# Fitting a nanobody to a helical face of a FeoC domain

How can a binder cover hydrophobic side chains without stranding the charges around them? This site, on an HTH-type FeoC domain-containing transcriptional regulator from Gilliamella, posed that problem: its helices displayed leucine and aromatic rings among acidic and basic residues.

Target sequence: MQGDNLASFIIMLVTSIRDYVQLKGRTDLQDIARHFRIPNSATVQMLDFWIKKGCIQQLTIEDNQTACKLNQCKTCAGCNVYQQIVYVWLNK

Starting nanobody: QLQLVESGGGLVQAGGSMRLSCAASRNTRFSHWGWHRQAPGKQRELVAKINDYGTRYADSVKGRFTISRDNTKNTVYLQMNSLKVEDTAVYYCAAISDYNDAFYWGQGTQVTVSS

Predicted structure:
């Protein structure tokens, strides 16, 4: 058993991320990473724990034209290749 | 700076009722409210949540607890009926600000259900 403060901090952070996604229901990777002030890669790893537990689902929003539709971007090359990672709480 | 303050906790007999309140110290709009609880030796769990689309409850409290809110008072409520000893816990409110998605927790209020 590890008794150090790093393990306790990581457990608390992973649990706090779950609570945030559960309360919000649906949120994207950028929102979670910004709120908890952690890198995207670490955020994905922590969320993978809850995905494996079956309480959070990761979705990729393909071909999202939201920016193209809202701001009428004439060269929506970024929109055409843009993918956004979204996390959804599974009600179980 | 912004604080969520719970009130209404205490001691109640099994089968009794209790109403918890949680008020924000500043006037702002919250998109999500939740009540959580943590019993001794257990992890914190979501008991009820409310947003613009509706309410949801943990299976262990469905039909007994009701979450509601008053947006004019920046307050969320938890009506707890038919209380059981298993409902004994520290109850925390949580909220997510509509403006910047800031996540707030209250300090908690003890609810003790005696048999």
């Amino acid at each position: 058993m590890q008794g150090d403060n790093l393990a306790s901090f990581i457990i608390m952070l992973v649990t706090s991320i779950r609570d945030y996604v559960q309360l919000k229901g649906r949120t994207d990777l950028q929102d979670i990473a910004r709120h908890f002030r952690i890198p995207n890669s670490a955020t994905v790893q922590m969320l993978d724990f809850w995905i494996k537990k079956g309480c959070i689902q990761q979705l990729t929003i393909e071909d999202n034209q939201t920016a193209c539709k809202l701001n009428q971007c004439k060269t929506c090359a970024g929109c055409n290749v843009y993918q956004q990672i979204v996390y959804v709480w599974l009600n179980k | 700076q912004l604080q969520l303050v719970e009130s209404g906790g205490g001691l109640v007999q099994a089968g009794g009722s209790m109403r918890l309140s949680c008020a924000a110290s500043r006037n702002t709009r919250f998109s999500h409210w939740g009540w959580h609880r943590q019993a001794p030796g257990k992890q914190r769990e979501l008991v009820a949540k409310i947003n613009d689309y509706g309410t949801r409850y943990a299976d262990s409290v469905k039909g007994r607890f009701t979450i509601s809110r008053d947006n004019t008072k920046n307050t969320v409520y938890l009506q707890m009926n038919s209380l059981k000893v298993e409902d004994t816990a520290v109850y925390y409110c949580a909220a997510i600000s509509d403006y910047n998605d800031a996540f707030y927790w209250g300090q908690g209020t003890q609810v003790t259900v005696s048999s």

All structures and outcomes were computed rather than measured. Numbering is sequential along each chain, and mutations always refer to the binder. Each variant was compared with its parent, the best design up to that point.

## 1. R29D/H32V

In CDR1, R29 had no lasting contact, while H32 lay against target L23 and K24. Here the mutations kept predicted binding about steady, and the parent was retained. D29 made no stable contact either. V32 touched only L23, and binder K49 gained a hydrogen bond to that residue's backbone, perhaps offsetting the lost packing.

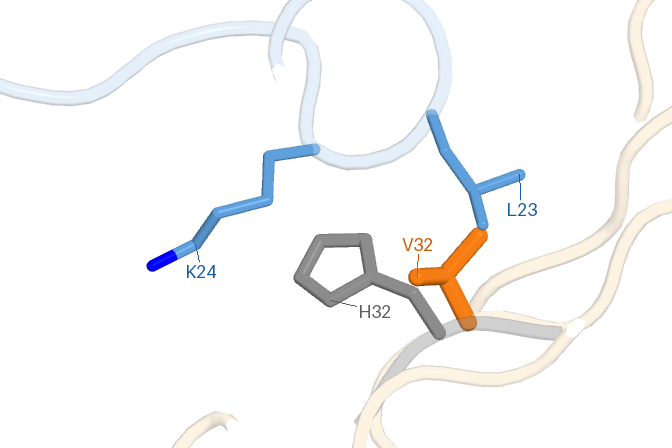
H32V beside target L23 and K24, with the old side chain gray, the new one orange and target residues blue. Here and below, any dashes link polar atoms that lie close in one sampled model; a bond that most other predictions lack is treated as absent in the text.

## 2. H32V/D101L

H32 touched target L23 and K24, while CDR3's D101 formed a salt bridge with K24 near the target's acidic D31. The predicted result was a large loss of binding. No reliable pose emerged, but since H32V had been tolerated earlier, suspicion fell on losing the salt bridge in this background.

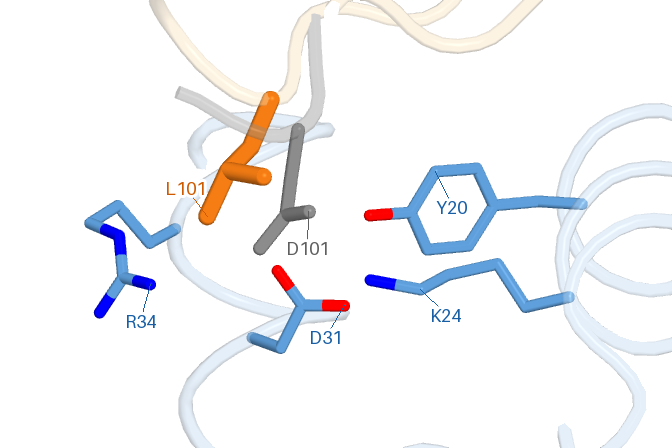
D101L with target Y20, K24, D31 and R34.

## 3. H32V/N51D/A94S/A102G

H32 rested on target L23 and K24, and CDR2's N51 had no stable contact. In CDR3, A94 grazed target L23 and A102 grazed target H35. Together, the mutations were predicted to benefit binding, and this variant became the parent.

V32 packed against target L23, whose backbone again gained a hydrogen bond from binder K49. The other three positions made no new contacts, leaving the gain unexplained.

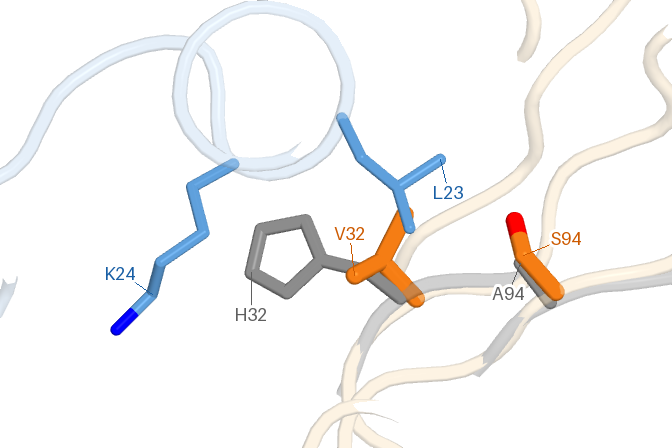
H32V and A94S with target L23 and K24.

## 4. K49D/R56I/A95V/F103W

CDR2's K49 hydrogen-bonded to the backbone of target Q22 and L23, and R56 touched target N91. In CDR3, A95 grazed target L23, while F103 covered target D19, Y20, L23 and H35. With these mutations, expected affinity was far lower. The binder could not be placed confidently. Aspartate cannot replace lysine as a hydrogen-bond donor, and tryptophan may have been too bulky.

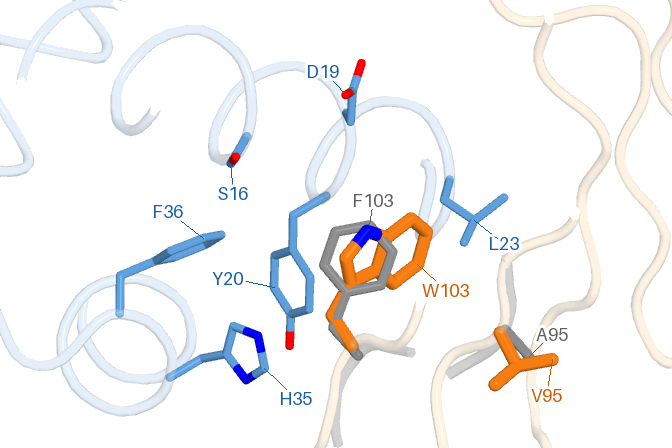
F103W and A95V overlaid on the parent's pose, with target S16, D19, Y20, L23, H35 and F36.

## 5. R56Y/I96L

R56 touched target N91, and CDR3's I96 sat against target Y20, L23 and K24. Upon mutation, the complex was predicted to form less readily. L96 kept those neighbours, but Y56 had no steady partner, and binder D101 lost a salt bridge that the parent made with target R34. Either loss could have mattered.

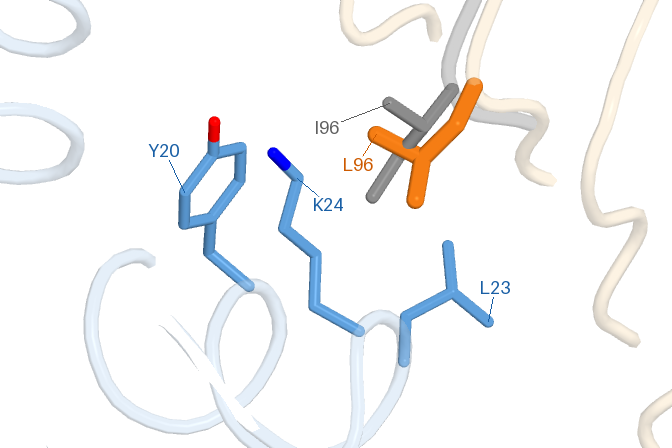
I96L with target Y20, L23 and K24.

## 6. T28I/I96V

CDR1's T28 had no lasting contact, whereas I96 packed against target Y20, L23 and K24. Prediction placed the variant below the parent. I28 remained unengaged, and V96 only brushed those target residues, suggesting that valine, one carbon smaller, underfilled the space.

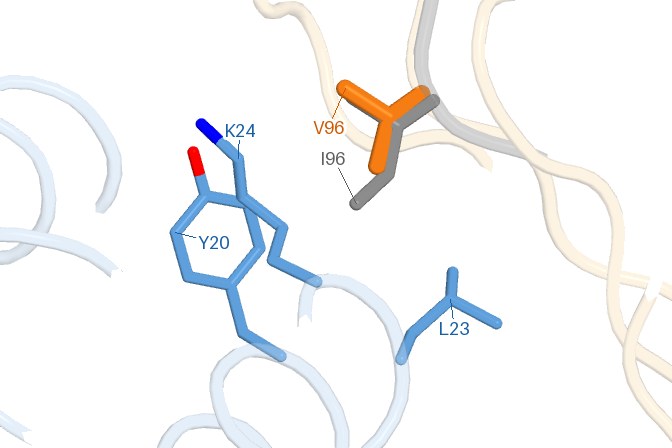
I96V with target Y20, L23 and K24.

## 7. S94L/F103G

S94 grazed target L23, and F103 lay across target D19, Y20, L23 and H35. Here the mutations sharply lowered predicted binding. No dependable pose was found. Removing the ring probably left a gap, although leucine's added bulk may also have contributed.

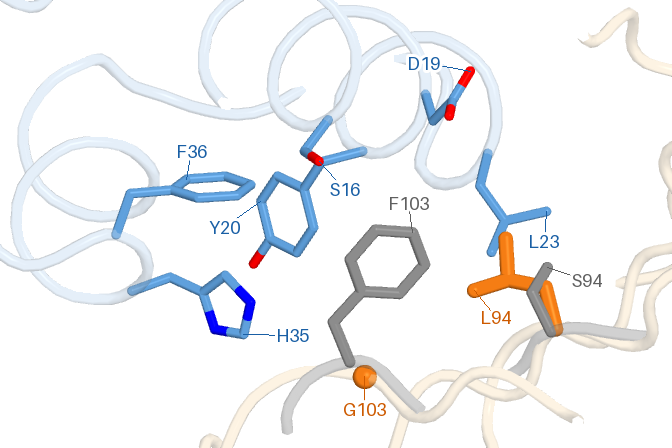
F103G and S94L overlaid on the parent's pose, with target S16, D19, Y20, L23, H35 and F36.

## 8. K49Q/F103Y

K49 bonded to the target backbone at Q22 and L23, while F103 covered the patch around target Y20. The computed result was a large loss of binding, with no settled pose. Glutamine lacks lysine's reach and charge, and tyrosine adds a hydroxyl that is costly to bury unpaired. Either could have been responsible.

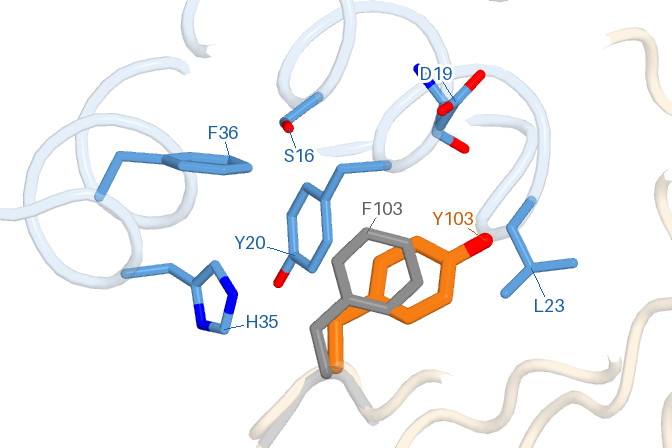
F103Y overlaid on the parent's pose, with target S16, D19, Y20, L23, H35 and F36.

## 9. V32M/D101L

V32 touched target L23, and D101 formed salt bridges with target K24 and R34. The pair was predicted to be highly detrimental to binding. The pose was uncertain. The target's positive charges may have gone uncompensated in this background, or methionine may have crowded L23.

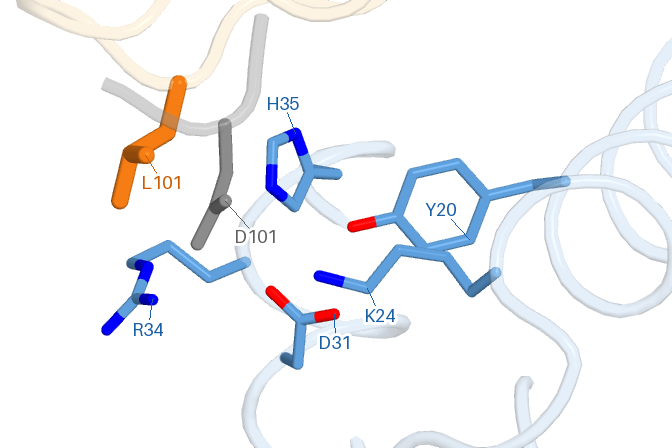
D101L with target Y20, K24, D31, R34 and H35.

## 10. I96D/G102Q

I96 rested on target Y20, L23 and K24, while G102 skimmed target H35. With both mutations, expected affinity was far lower, and no credible pose remained. Burying a carboxylate against nonpolar atoms was a likely cost, though glutamine's effect was not isolated.

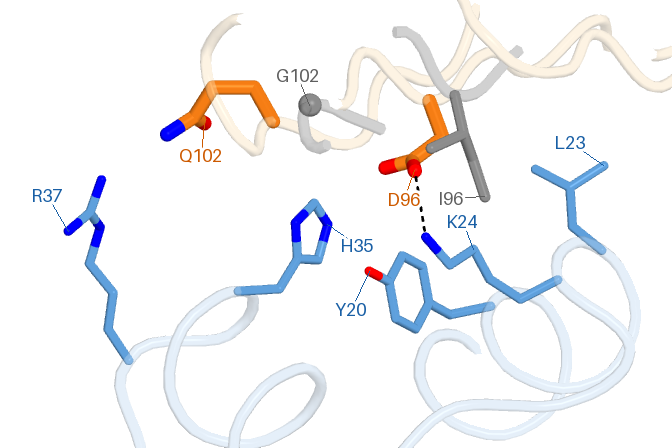
I96D and G102Q with target Y20, L23, K24, H35 and R37.

## 11. S94N/D101I

S94 grazed target L23. D101 paired with target K24 and R34 but lay near the like charge of target D31. Upon mutation, the complex was predicted to form more readily, and this variant became the parent.

N94 still only grazed L23, while I101 packed against target R34 and H35. Binder D98 took over the K24 salt bridge, along with the proximity to D31. The binder lost hydrogen bonds to target R18 and Q22, and its contact with target N91. Gaining nonpolar packing while keeping K24 paired plausibly outweighed those losses.

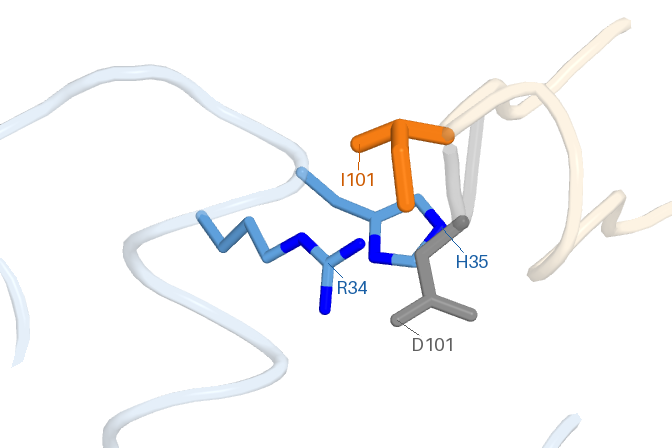
D101I with target R34 and H35, the old binder overlaid on the new pose.

## 12. F30P/I101L

CDR1's F30 had no stable contact, and I101 touched target R34 and H35. Prediction placed this variant above the parent, which it replaced.

P30 made no steady contact, L101 packed against target H35, and binder I96 now reached H35 too. Leucine may have let CDR3 settle more closely, or proline may have stiffened CDR1. Unlike in variants 2 and 9, leucine entered a parent whose D98 already paired with target K24.

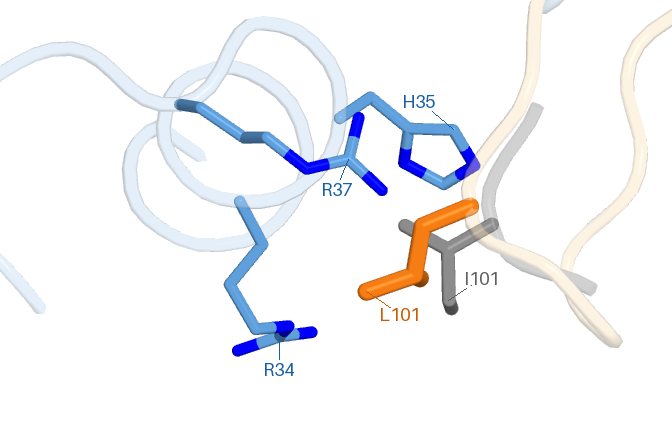
I101L with target R34, H35 and R37.

## 13. K49H/D98I/L101G/G102T

K49 now bonded to the backbone of target L23 and K24, and D98 paired with K24. L101 covered target H35, which G102 brushed. Here the mutations greatly lowered predicted binding. No reliable pose survived, perhaps because hydrogen bonding, charge pairing and packing were disturbed together.

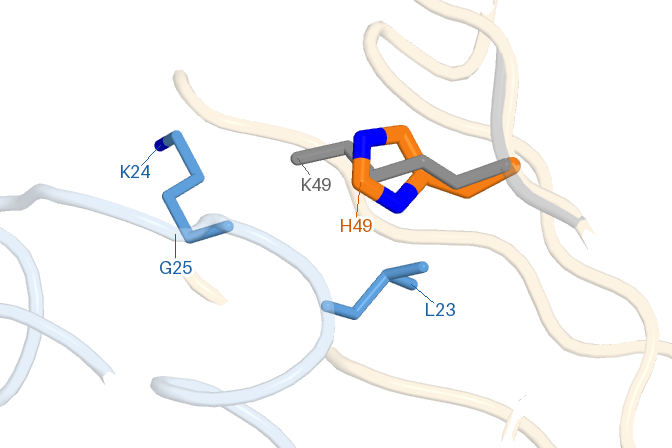
K49H overlaid on the parent's pose, with target L23, K24 and G25.

## 14. I96V/L101D

I96 spanned target Y20, L23, K24 and H35, and L101 also touched H35. The predicted result was a large loss of binding. V96 reached only L23 and K24, and binder S97 lost its backbone hydrogen bond to H35. D101 paired with target R34 but sat near target D31. That salt bridge, and renewed packing of binder F103 on L23, apparently could not compensate.

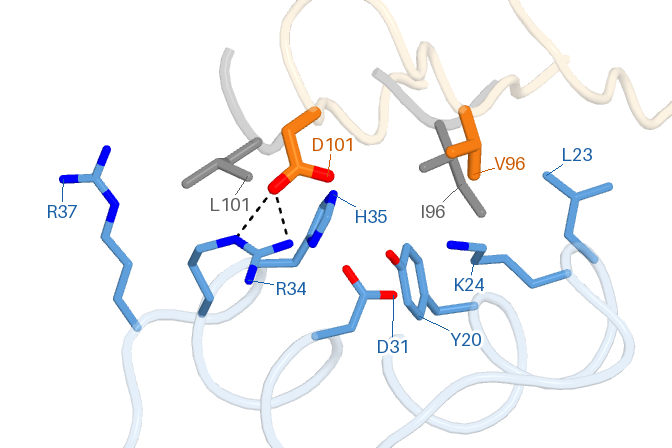
I96V and L101D with target Y20, L23, K24, D31, R34, H35 and R37.

## 15. I96S/F103R

I96 touched target Y20, L23, K24 and H35, while F103 lay on target D19 and Y20. The pair was predicted to be severely detrimental to binding. The pose was unresolved, probably because two hydrophobic partners of Y20 had become polar.

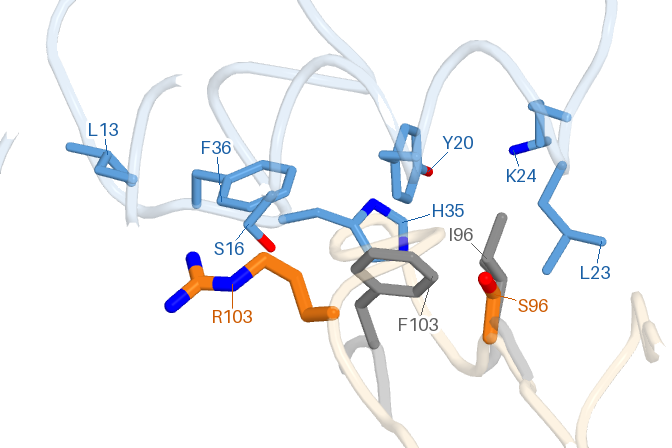
F103R and I96S overlaid on the parent's pose, with target L13, S16, Y20, L23, K24, H35 and F36.

## 16. N100D/L101D

CDR3's N100 skimmed target R37, and L101 rested on target H35. With both aspartates present, expected affinity was far lower. D100 found no steady partner, while D101 gained packing and a salt bridge with target R34 and a backbone hydrogen bond to H35. However, binder I96 and S97 lost their H35 contacts, and D98 its bridge to target K24. Repulsion among the clustered acids may have reshaped the loop.

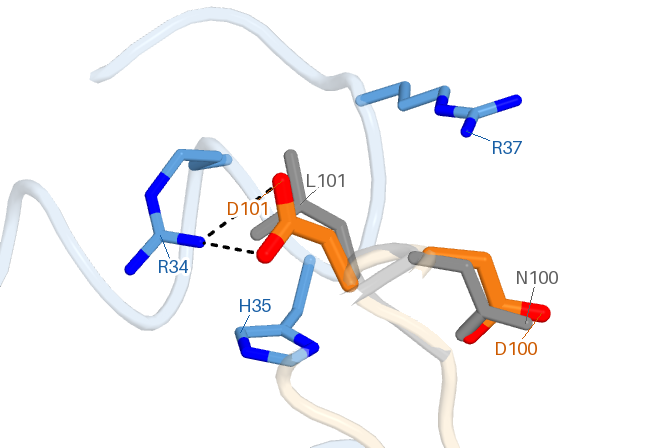
L101D and N100D with target R34, H35 and R37.

## 17. V32W/K49L/I96W/F103M

V32, K49 and I96 all touched target L23, and F103 covered target D19 and Y20. Prediction placed the variant far below the parent, without a trustworthy pose. Two tryptophans may have overfilled the interface, and leucine could not supply lysine's hydrogen bonds.

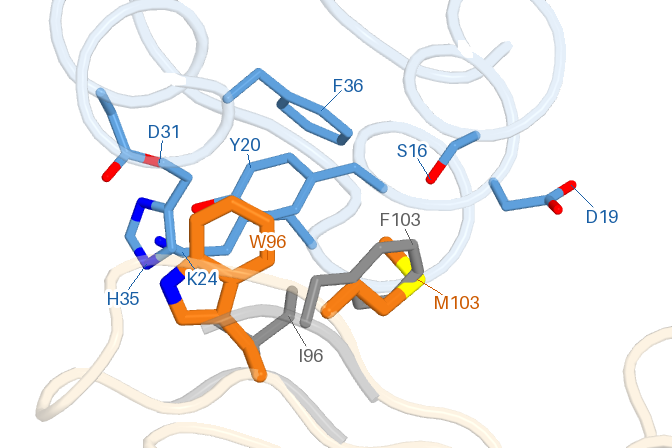
I96W and F103M overlaid on the parent's pose, with target S16, D19, Y20, K24, D31, H35 and F36.

## What this target wants

Variant 12 was the best overall, carrying F30P/H32V/N51D/A94N/D101L/A102G. Its predicted binding was far better than the starting design's, and its interface was modelled with moderate confidence.

Final sequence: QLQLVESGGGLVQAGGSMRLSCAASRNTRPSVWGWHRQAPGKQRELVAKIDDYGTRYADSVKGRFTISRDNTKNTVYLQMNSLKVEDTAVYYCNAISDYNLGFYWGQGTQVTVSS

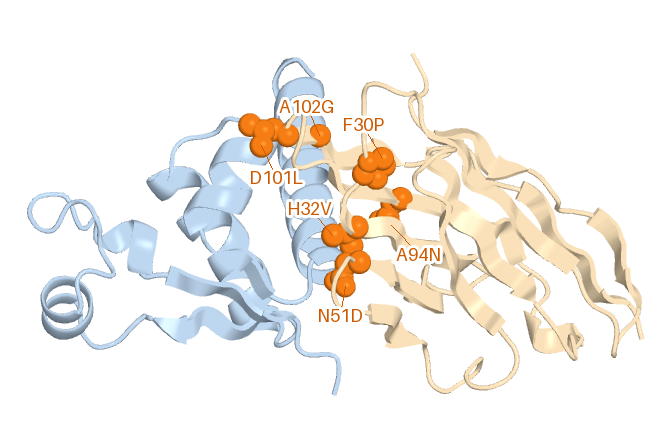
The final complex, with the target pale blue, the binder pale orange and side chains changed from the start as orange spheres.

The predictions favored a closely fitted hydrophobic centre, with binder V32, I96 and F103 covering target Y20 and L23. They also favored a long hydrogen-bond donor, K49, facing the target backbone. Framework R44, L46 and W105 contacted target D19 or Q22 but were never varied.

At binder position 101, isoleucine or leucine against target H35 was favored in designs where D98 paired with target K24. The predictions argued against restoring an acid there, or making the centre much smaller, bulkier or more polar. Every variant replacing K49, I96 or F103 fared worse, although each carried several mutations, so these individual preferences remain inferences.